The target was the bacterial alkaline phosphatase synthesis transcriptional regulatory protein PhoP.

Target sequence: MPKKILIIDDEVDLVETIKFRLESQGYQVETAYDGQEGLNKAKTIQPDLIILDVMMPKLDDYQVCRLLKFDVKFMHIKVLMLTARGQECDKNIGDDVRADAYMTKPFDGKVLLDKIAAMLKK

Starting minibinder sequence: SRALRRLRRAFRGFRDRMRRYFRRTGKKDEELIRELEGFDPERADAEAALEAYDRFNIRFQAVLAQ

Predicted structure:
Amino acid sequence: MPKKILIIDDEVDLVETIKFRLESQGYQVETAYDGQEGLNKAKTIQPDLIILDVMMPKLDDYQVCRLLKFDVKFMHIKVLMLTARGQECDKNIGDDVRADAYMTKPFDGKVLLDKIAAMLKK
Amino acid sequence: SRALRRLRRAFRGFRDRMRRYFRRTGKKDEELIRELEGFDPERADAEAALEAYDRFNIRFQAVLAQ
């Protein structure tokens, strides 16, 4: 079965470019455009990996990660956070919520694909 | 294909956002604006559109950081 990825990000244009790249690699892709929608979808579809954008969302995107990672039913879901450049404070918060990896925006699409493939190996 | 049409639509939406930003703020990046207006997403295949998006977005984020 192909790996399933959920993208949680309110930037529609960015979401579509990421979705296109991932589907071209054979992934199943779902999208959500805010934290609550994303959390609900994560629990329903139980993706193998979530791409979670930290920039400018409200329902505290770190809370989305925390609510998943501190629940034994969902803690196995890999979380890649997309962060603003150079925010060490964001990294410290991400460690507290147990995100699996981070990538700063803007990013090269190939680097994103390589990161996701590595995360889904283990 | 549907996927390519969705990608092209996303590119046009991104382009419109950049245009609105430059118009609203009065900021100028003549090279970025020229490249943006010279790129035709309807003529591009997926690889070209994605490459252009990455290039424009990297430049646009640098403008936003100014």

All structures and binding effects described here came from computation rather than measurement.

## Round 1

Leu7→Arg, in the binder's first helix, was expected to reduce affinity sharply. Leu7 had rested against the target's Thr17 and Phe20, whereas the variant could not be placed reliably on the target. A charged side chain probably suited this largely nonpolar patch poorly.

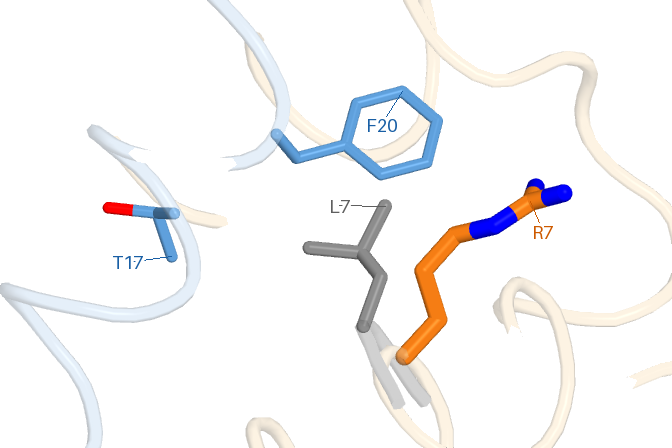
Leu7→Arg overlaid on the earlier pose near target Thr17 and Phe20, with the old side chain gray, the new one orange and target residues blue. Here and below, any dashes link polar atoms that lie close in one sampled model; a bond that most other predictions lack is treated as absent in the text.

## Round 2

With Gly13→Met in the first helix and Ile58→Phe in the third, predicted binding improved. Met13 reached the target's Val12, where glycine had made no lasting contact. Phe58 kept isoleucine's contact with target Pro106 and added Phe107. Either gain in nonpolar packing could have helped, and this variant became the running best.

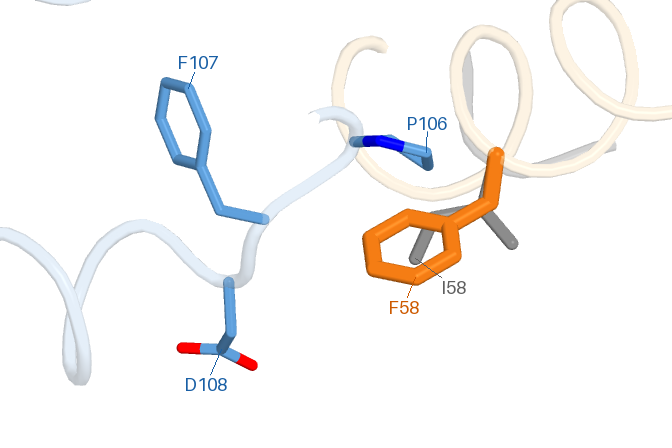
Ile58→Phe beside target Pro106, Phe107 and Asp108.

## Round 3

Together, Glu37→Asp, Glu42→Asp and Gln61→His were computed to be favorable. Binder positions 37, in the second helix, and 42, in a loop, stayed off the interface, while His61 lay against target Pro106 as glutamine had. The contacts did not explain the gain. All three mutations were carried forward.

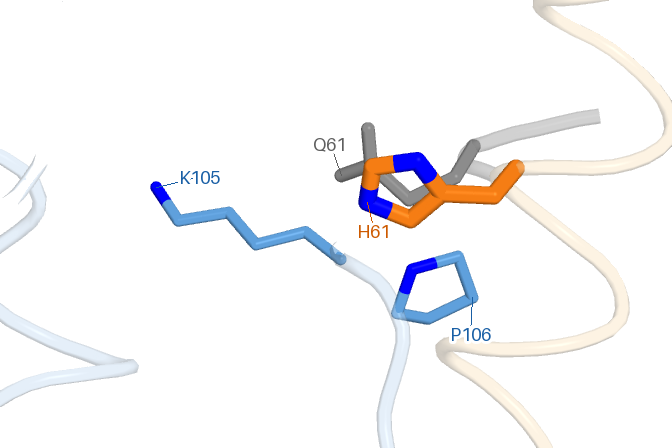
Gln61→His beside target Lys105 and Pro106.

## Round 4

The Arg6→Tyr variant was predicted to bind much worse than the running best. Arg6 had formed a salt bridge with the target's Glu16, despite lying near the positively charged Lys19. Tyrosine only grazed both. Losing the charge pair likely outweighed a new hydrogen bond from binder Tyr53 to the backbone of target Leu14.

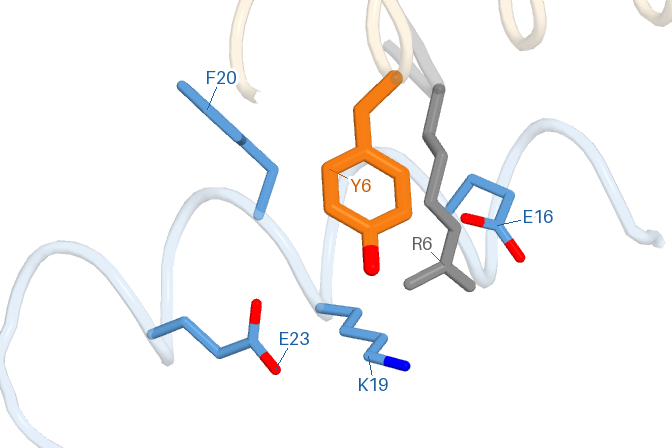
Arg6→Tyr near target Glu16, Lys19, Phe20 and Glu23.

## Round 5

Arg17→Gln with Asp54→Asn greatly reduced predicted binding, and no dependable binding pose emerged. Arg17 had paired with the target's Asp13. Asp54 had paired with target Arg21 and hydrogen-bonded to the Gly109 backbone. Neutral amides cannot form salt bridges, a plausible cause, though the two mutations' shares were unknown.

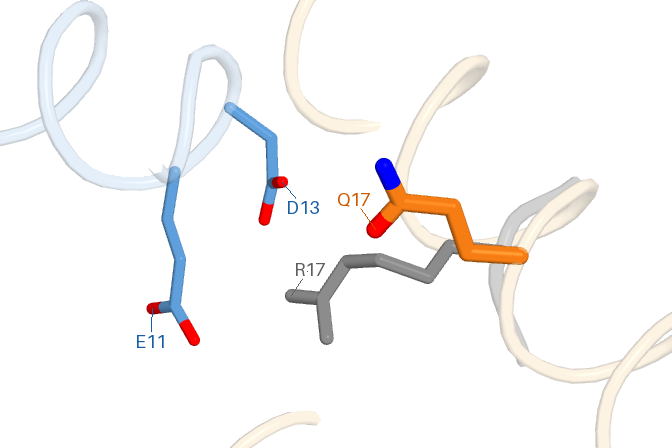
Arg17→Gln superimposed on the earlier pose near target Glu11 and Asp13.

## Round 6

Phe58→Glu was computed to be unfavorable. In the running best, the ring lay across the target's Pro106, Phe107 and Asp108, but glutamate retained only Pro106. This loop seemed to prefer a broad nonpolar partner, and Asp108 may also have repelled the added negative charge.

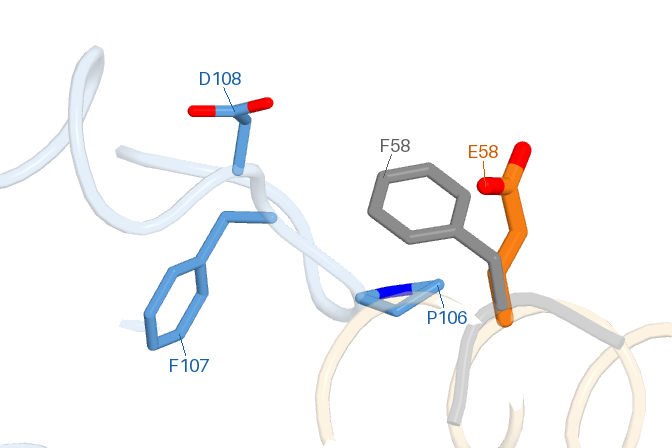
Phe58→Glu beside target Pro106, Phe107 and Asp108.

## Round 7

A large drop in affinity was predicted for Asn57→Glu with Phe58→Trp. Asn57 had only brushed target Pro106, while Phe58 had covered that loop, and the variant's placement was uncertain. Tryptophan may have been too bulky, or glutamate unwelcome near target Asp108.

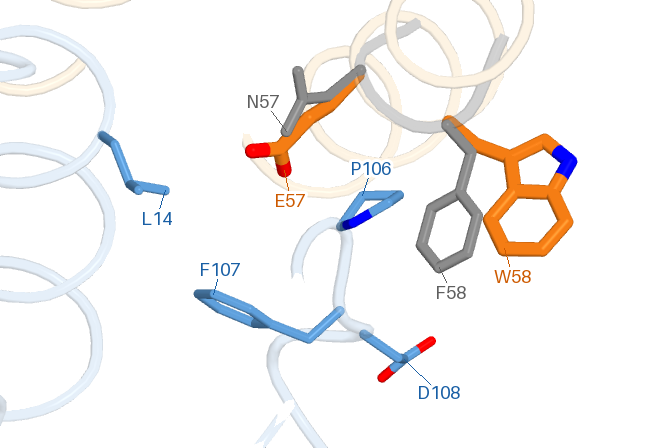
Asn57→Glu and Phe58→Trp overlaid on the earlier pose near target Leu14, Pro106, Phe107 and Asp108.

## Round 8

Arg6→Met and Leu7→Met were expected to weaken binding substantially. Met6 touched the target's Glu16 and Phe20 but offered no charge, and Met7 lost leucine's packing on Thr17 and Phe20. Binder Arg9 took over the Glu16 salt bridge, while Ala10 lost its contacts with target Asp13 and Glu16. The first helix had apparently settled into a poorer fit.

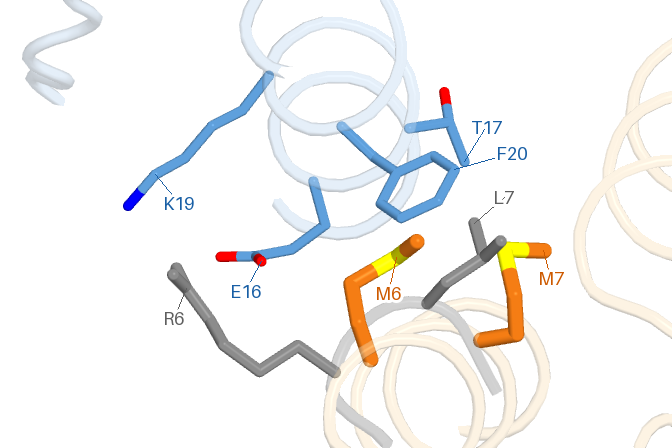
Arg6→Met and Leu7→Met near target Glu16, Thr17, Lys19 and Phe20.

## Round 9

Combining Arg6→Tyr with Phe58→Ile left predicted binding far below that of the running best. Tyr6 again gave up the salt bridge to target Glu16, and Ile58 reached only Pro106, losing Phe107 and Asp108. Since Arg6→Tyr alone had caused a large predicted loss, isoleucine's own cost was unclear.

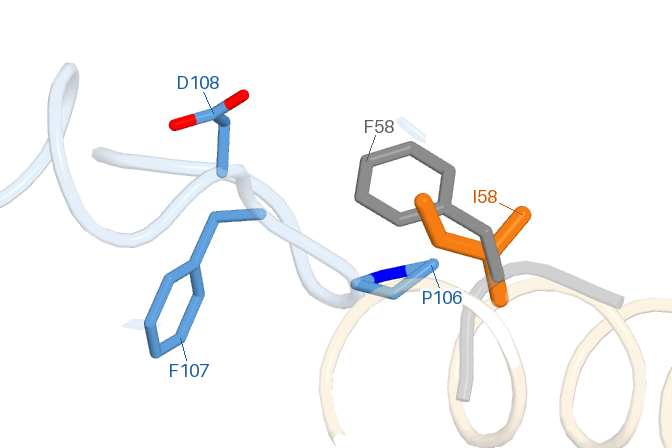
Phe58→Ile beside target Pro106, Phe107 and Asp108.

## Round 10

Leu7→Phe, Leu50→Lys and Tyr53→Thr were computed to be strongly unfavorable, and the model found no convincing complex. All three original residues had packed against the target's Thr17. Leu50 had also met Phe20 and Arg21, while Tyr53 had touched Leu14 and hydrogen-bonded to Asp13. Lysine beside Arg21 risked repulsion and threonine probably lacked tyrosine's reach, but no single cause was established.

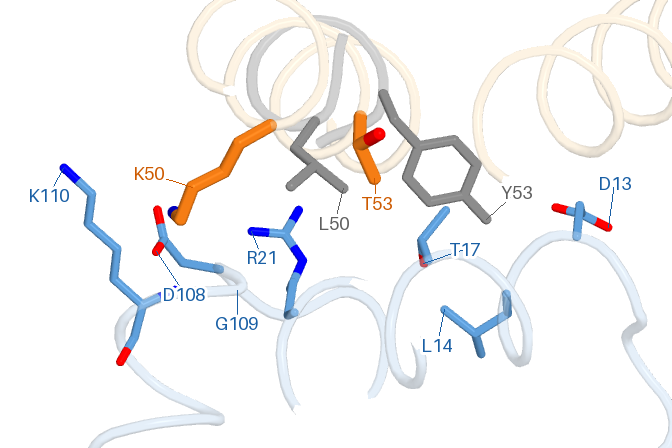
Leu50→Lys and Tyr53→Thr superimposed on the earlier pose near target Asp13, Leu14, Thr17, Arg21, Asp108, Gly109 and Lys110.

## Round 11

The variant carrying Leu7→Trp, Ala10→Phe and Phe14→Leu was predicted to bind far worse, with no trustworthy pose. Ala10 had sat against the target's Asp13 and Glu16, and Phe14 against Asp13. Large rings at positions 7 and 10 may have crowded the two chains apart.

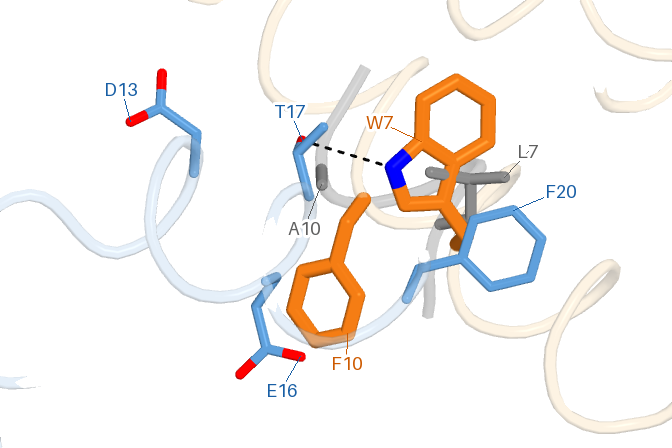
Leu7→Trp and Ala10→Phe near target Asp13, Glu16, Thr17 and Phe20.

## Round 12

Ala49→Ile, in the third helix, was expected to enhance affinity. Neither side chain made lasting contact with the target, so the interface offered no explanation. Isoleucine may have improved packing within the binder. This variant became the running best.

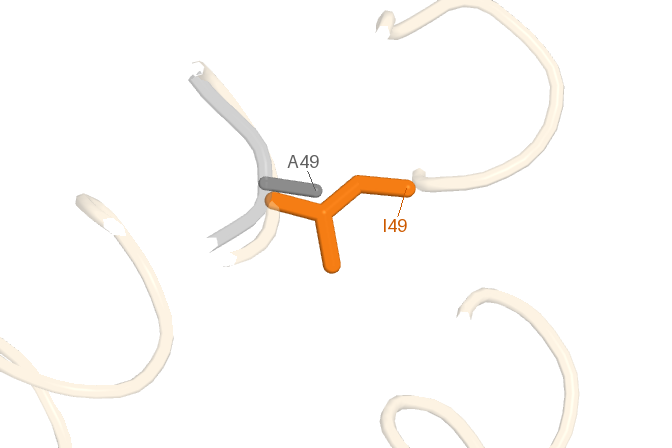
Ala49→Ile, with no target residue close enough to be drawn.

## Round 13

Predicted binding was reduced by Asp54→Glu with His61→Met. Glu54 preserved the salt bridge to target Arg21 and the hydrogen bond to Gly109, and Met61 still touched Pro106. However, binder Leu50 lost its backbone hydrogen bond to Arg21. The longer glutamate may have repositioned that arginine, although methionine could also have contributed.

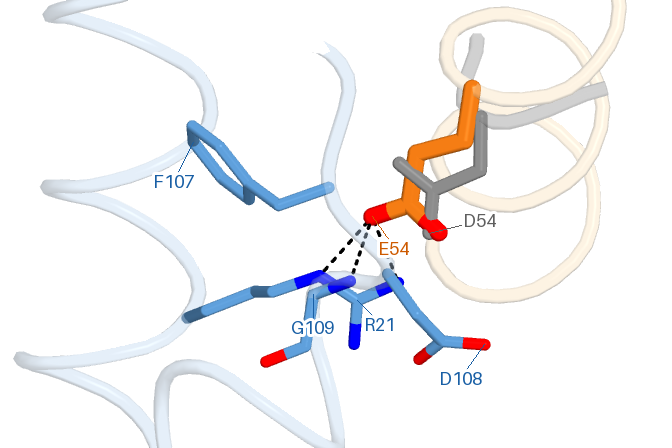
Asp54→Glu near target Arg21, Phe107, Asp108 and Gly109.

## Round 14

Arg9→Gln, Asp45→Thr and Phe56→Leu left predicted binding essentially unchanged. None of these binder positions engaged the target steadily before or after, which probably explained the tolerance. The mutations were not kept.

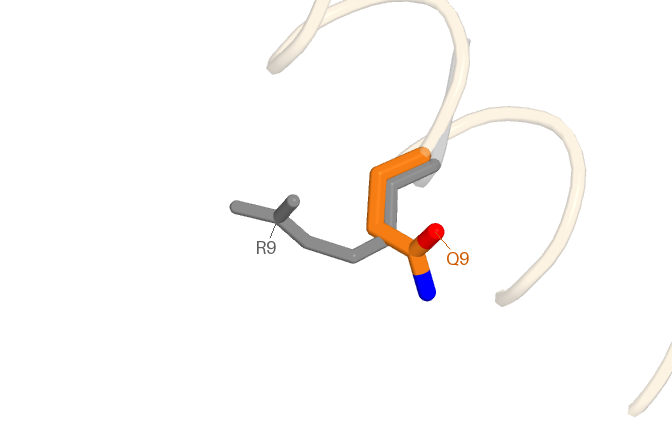
Arg9→Gln, with no target residue within drawing range.

## Round 15

For Leu7→Phe with Phe58→Ile, the computed effect was very unfavorable. Phe7 still met the target's Thr17 and Phe20, but binder Leu50 lost Thr17, and Tyr53 lost both its Leu14 contact and its hydrogen bond to Asp13. Ile58 again reached only Pro106. The larger residue at position 7 may have displaced the third helix, though either mutation could have been responsible.

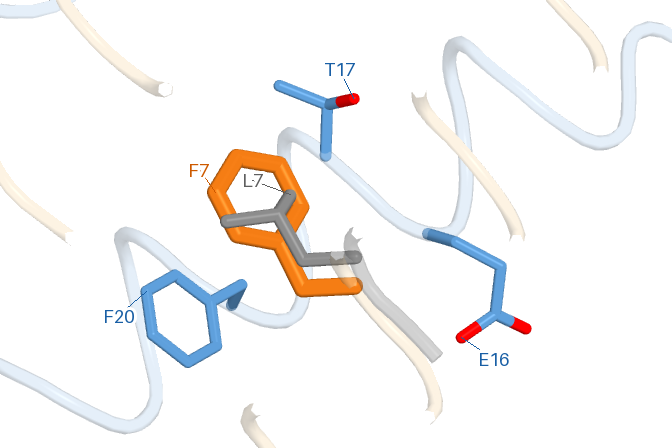
Leu7→Phe beside target Glu16, Thr17 and Phe20.

## Round 16

Arg17→Lys, Tyr53→Ser and Asn57→Met were expected to reduce affinity. Lys17 maintained arginine's salt bridges with the target's Glu11 and Asp13, and Met57 settled against Pro106. Ser53 lost all of tyrosine's contacts, and binder Leu50 no longer touched target Thr17. Removing the tyrosine was the likeliest cause, but it was not tested alone.

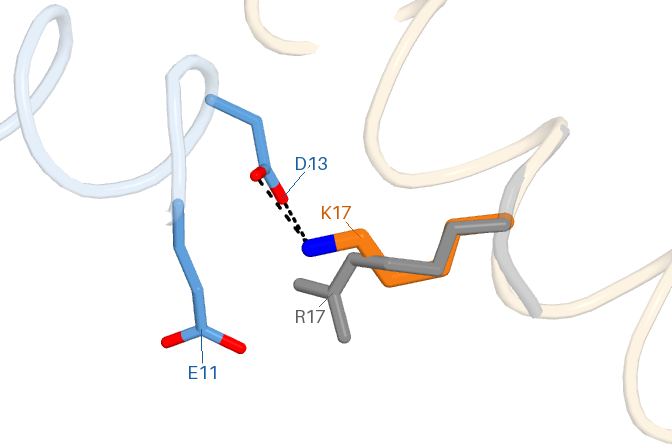
Arg17→Lys beside target Glu11 and Asp13.

## Round 17

With Arg6→Lys, Leu7→Tyr and Phe14→Tyr, predicted binding fell steeply and the binder's position became uncertain. Lysine conserved the charge that had paired with target Glu16, though with shorter reach. Tyr7 brought bulk to leucine's site by Thr17 and Phe20, and Tyr14 added a hydroxyl to the ring that had touched Asp13. Crowding at position 7 would fit earlier rounds but remained an inference.

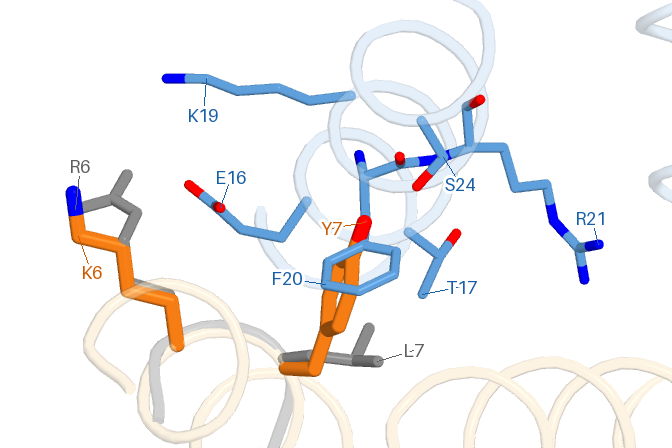
Arg6→Lys and Leu7→Tyr overlaid on the earlier pose near target Glu16, Thr17, Lys19, Phe20, Arg21 and Ser24.

## Round 18

Ala3→Pro, Asp16→Glu and Phe56→His were computed to be roughly neutral. Pro3 touched target Phe20 as alanine had, and proline is often tolerated near the start of a helix. Binder positions 16 and 56 remained off the interface. The running best was retained.

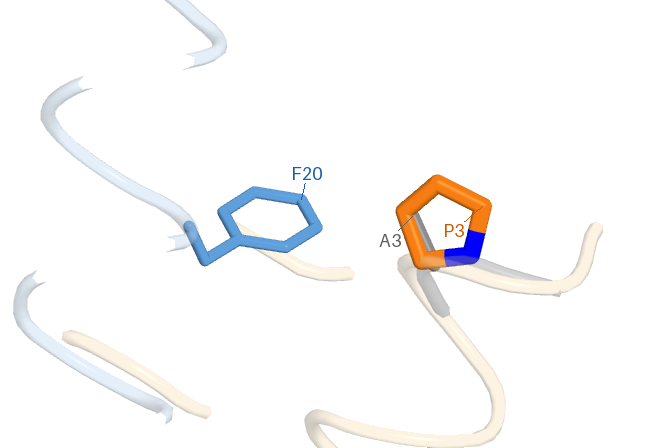
Ala3→Pro beside target Phe20.

## The resulting design

The best design overall came from round 12 and carried Gly13→Met, Glu37→Asp, Glu42→Asp, Ala49→Ile, Ile58→Phe and Gln61→His. It was predicted to bind far better than the starting design, with a confidently modelled interface.

Final sequence: SRALRRLRRAFRMFRDRMRRYFRRTGKKDEELIRELDGFDPDRADAEAILEAYDRFNFRFHAVLAQ

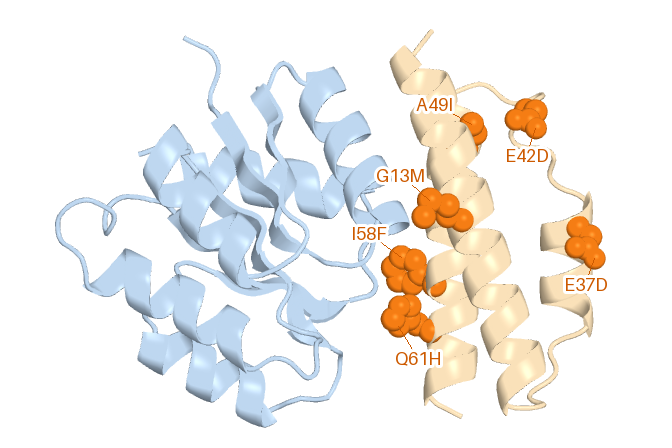
The final complex, with the target pale blue, the binder pale orange and side chains that differ from the start as orange spheres.

The predictions favored a closely fitted nonpolar center, with binder Leu7, Leu50 and Tyr53 covering the target's Leu14, Thr17 and Phe20, and small residues at positions 3, 10 and 46. Every variant that replaced Leu7, whether with a charged, flexible or aromatic residue, was predicted to bind far worse, although only arginine was tried alone.

Around that center, they favored complementary charges: binder Arg6 for target Glu16, a positive residue at position 17 for Glu11 and Asp13, and Asp54 for Arg21. Toward the edges, the preferred design placed Met13 on target Val12, and Phe58 and His61 on the loop containing Pro106. Ile49 was favored without touching the target.

The changes to avoid, on these predictions, were neutralizing the salt bridges, adding charge at position 7 or 58, enlarging position 7 or 10, and shortening Tyr53, with the caution that several of these appeared only in combination with other mutations.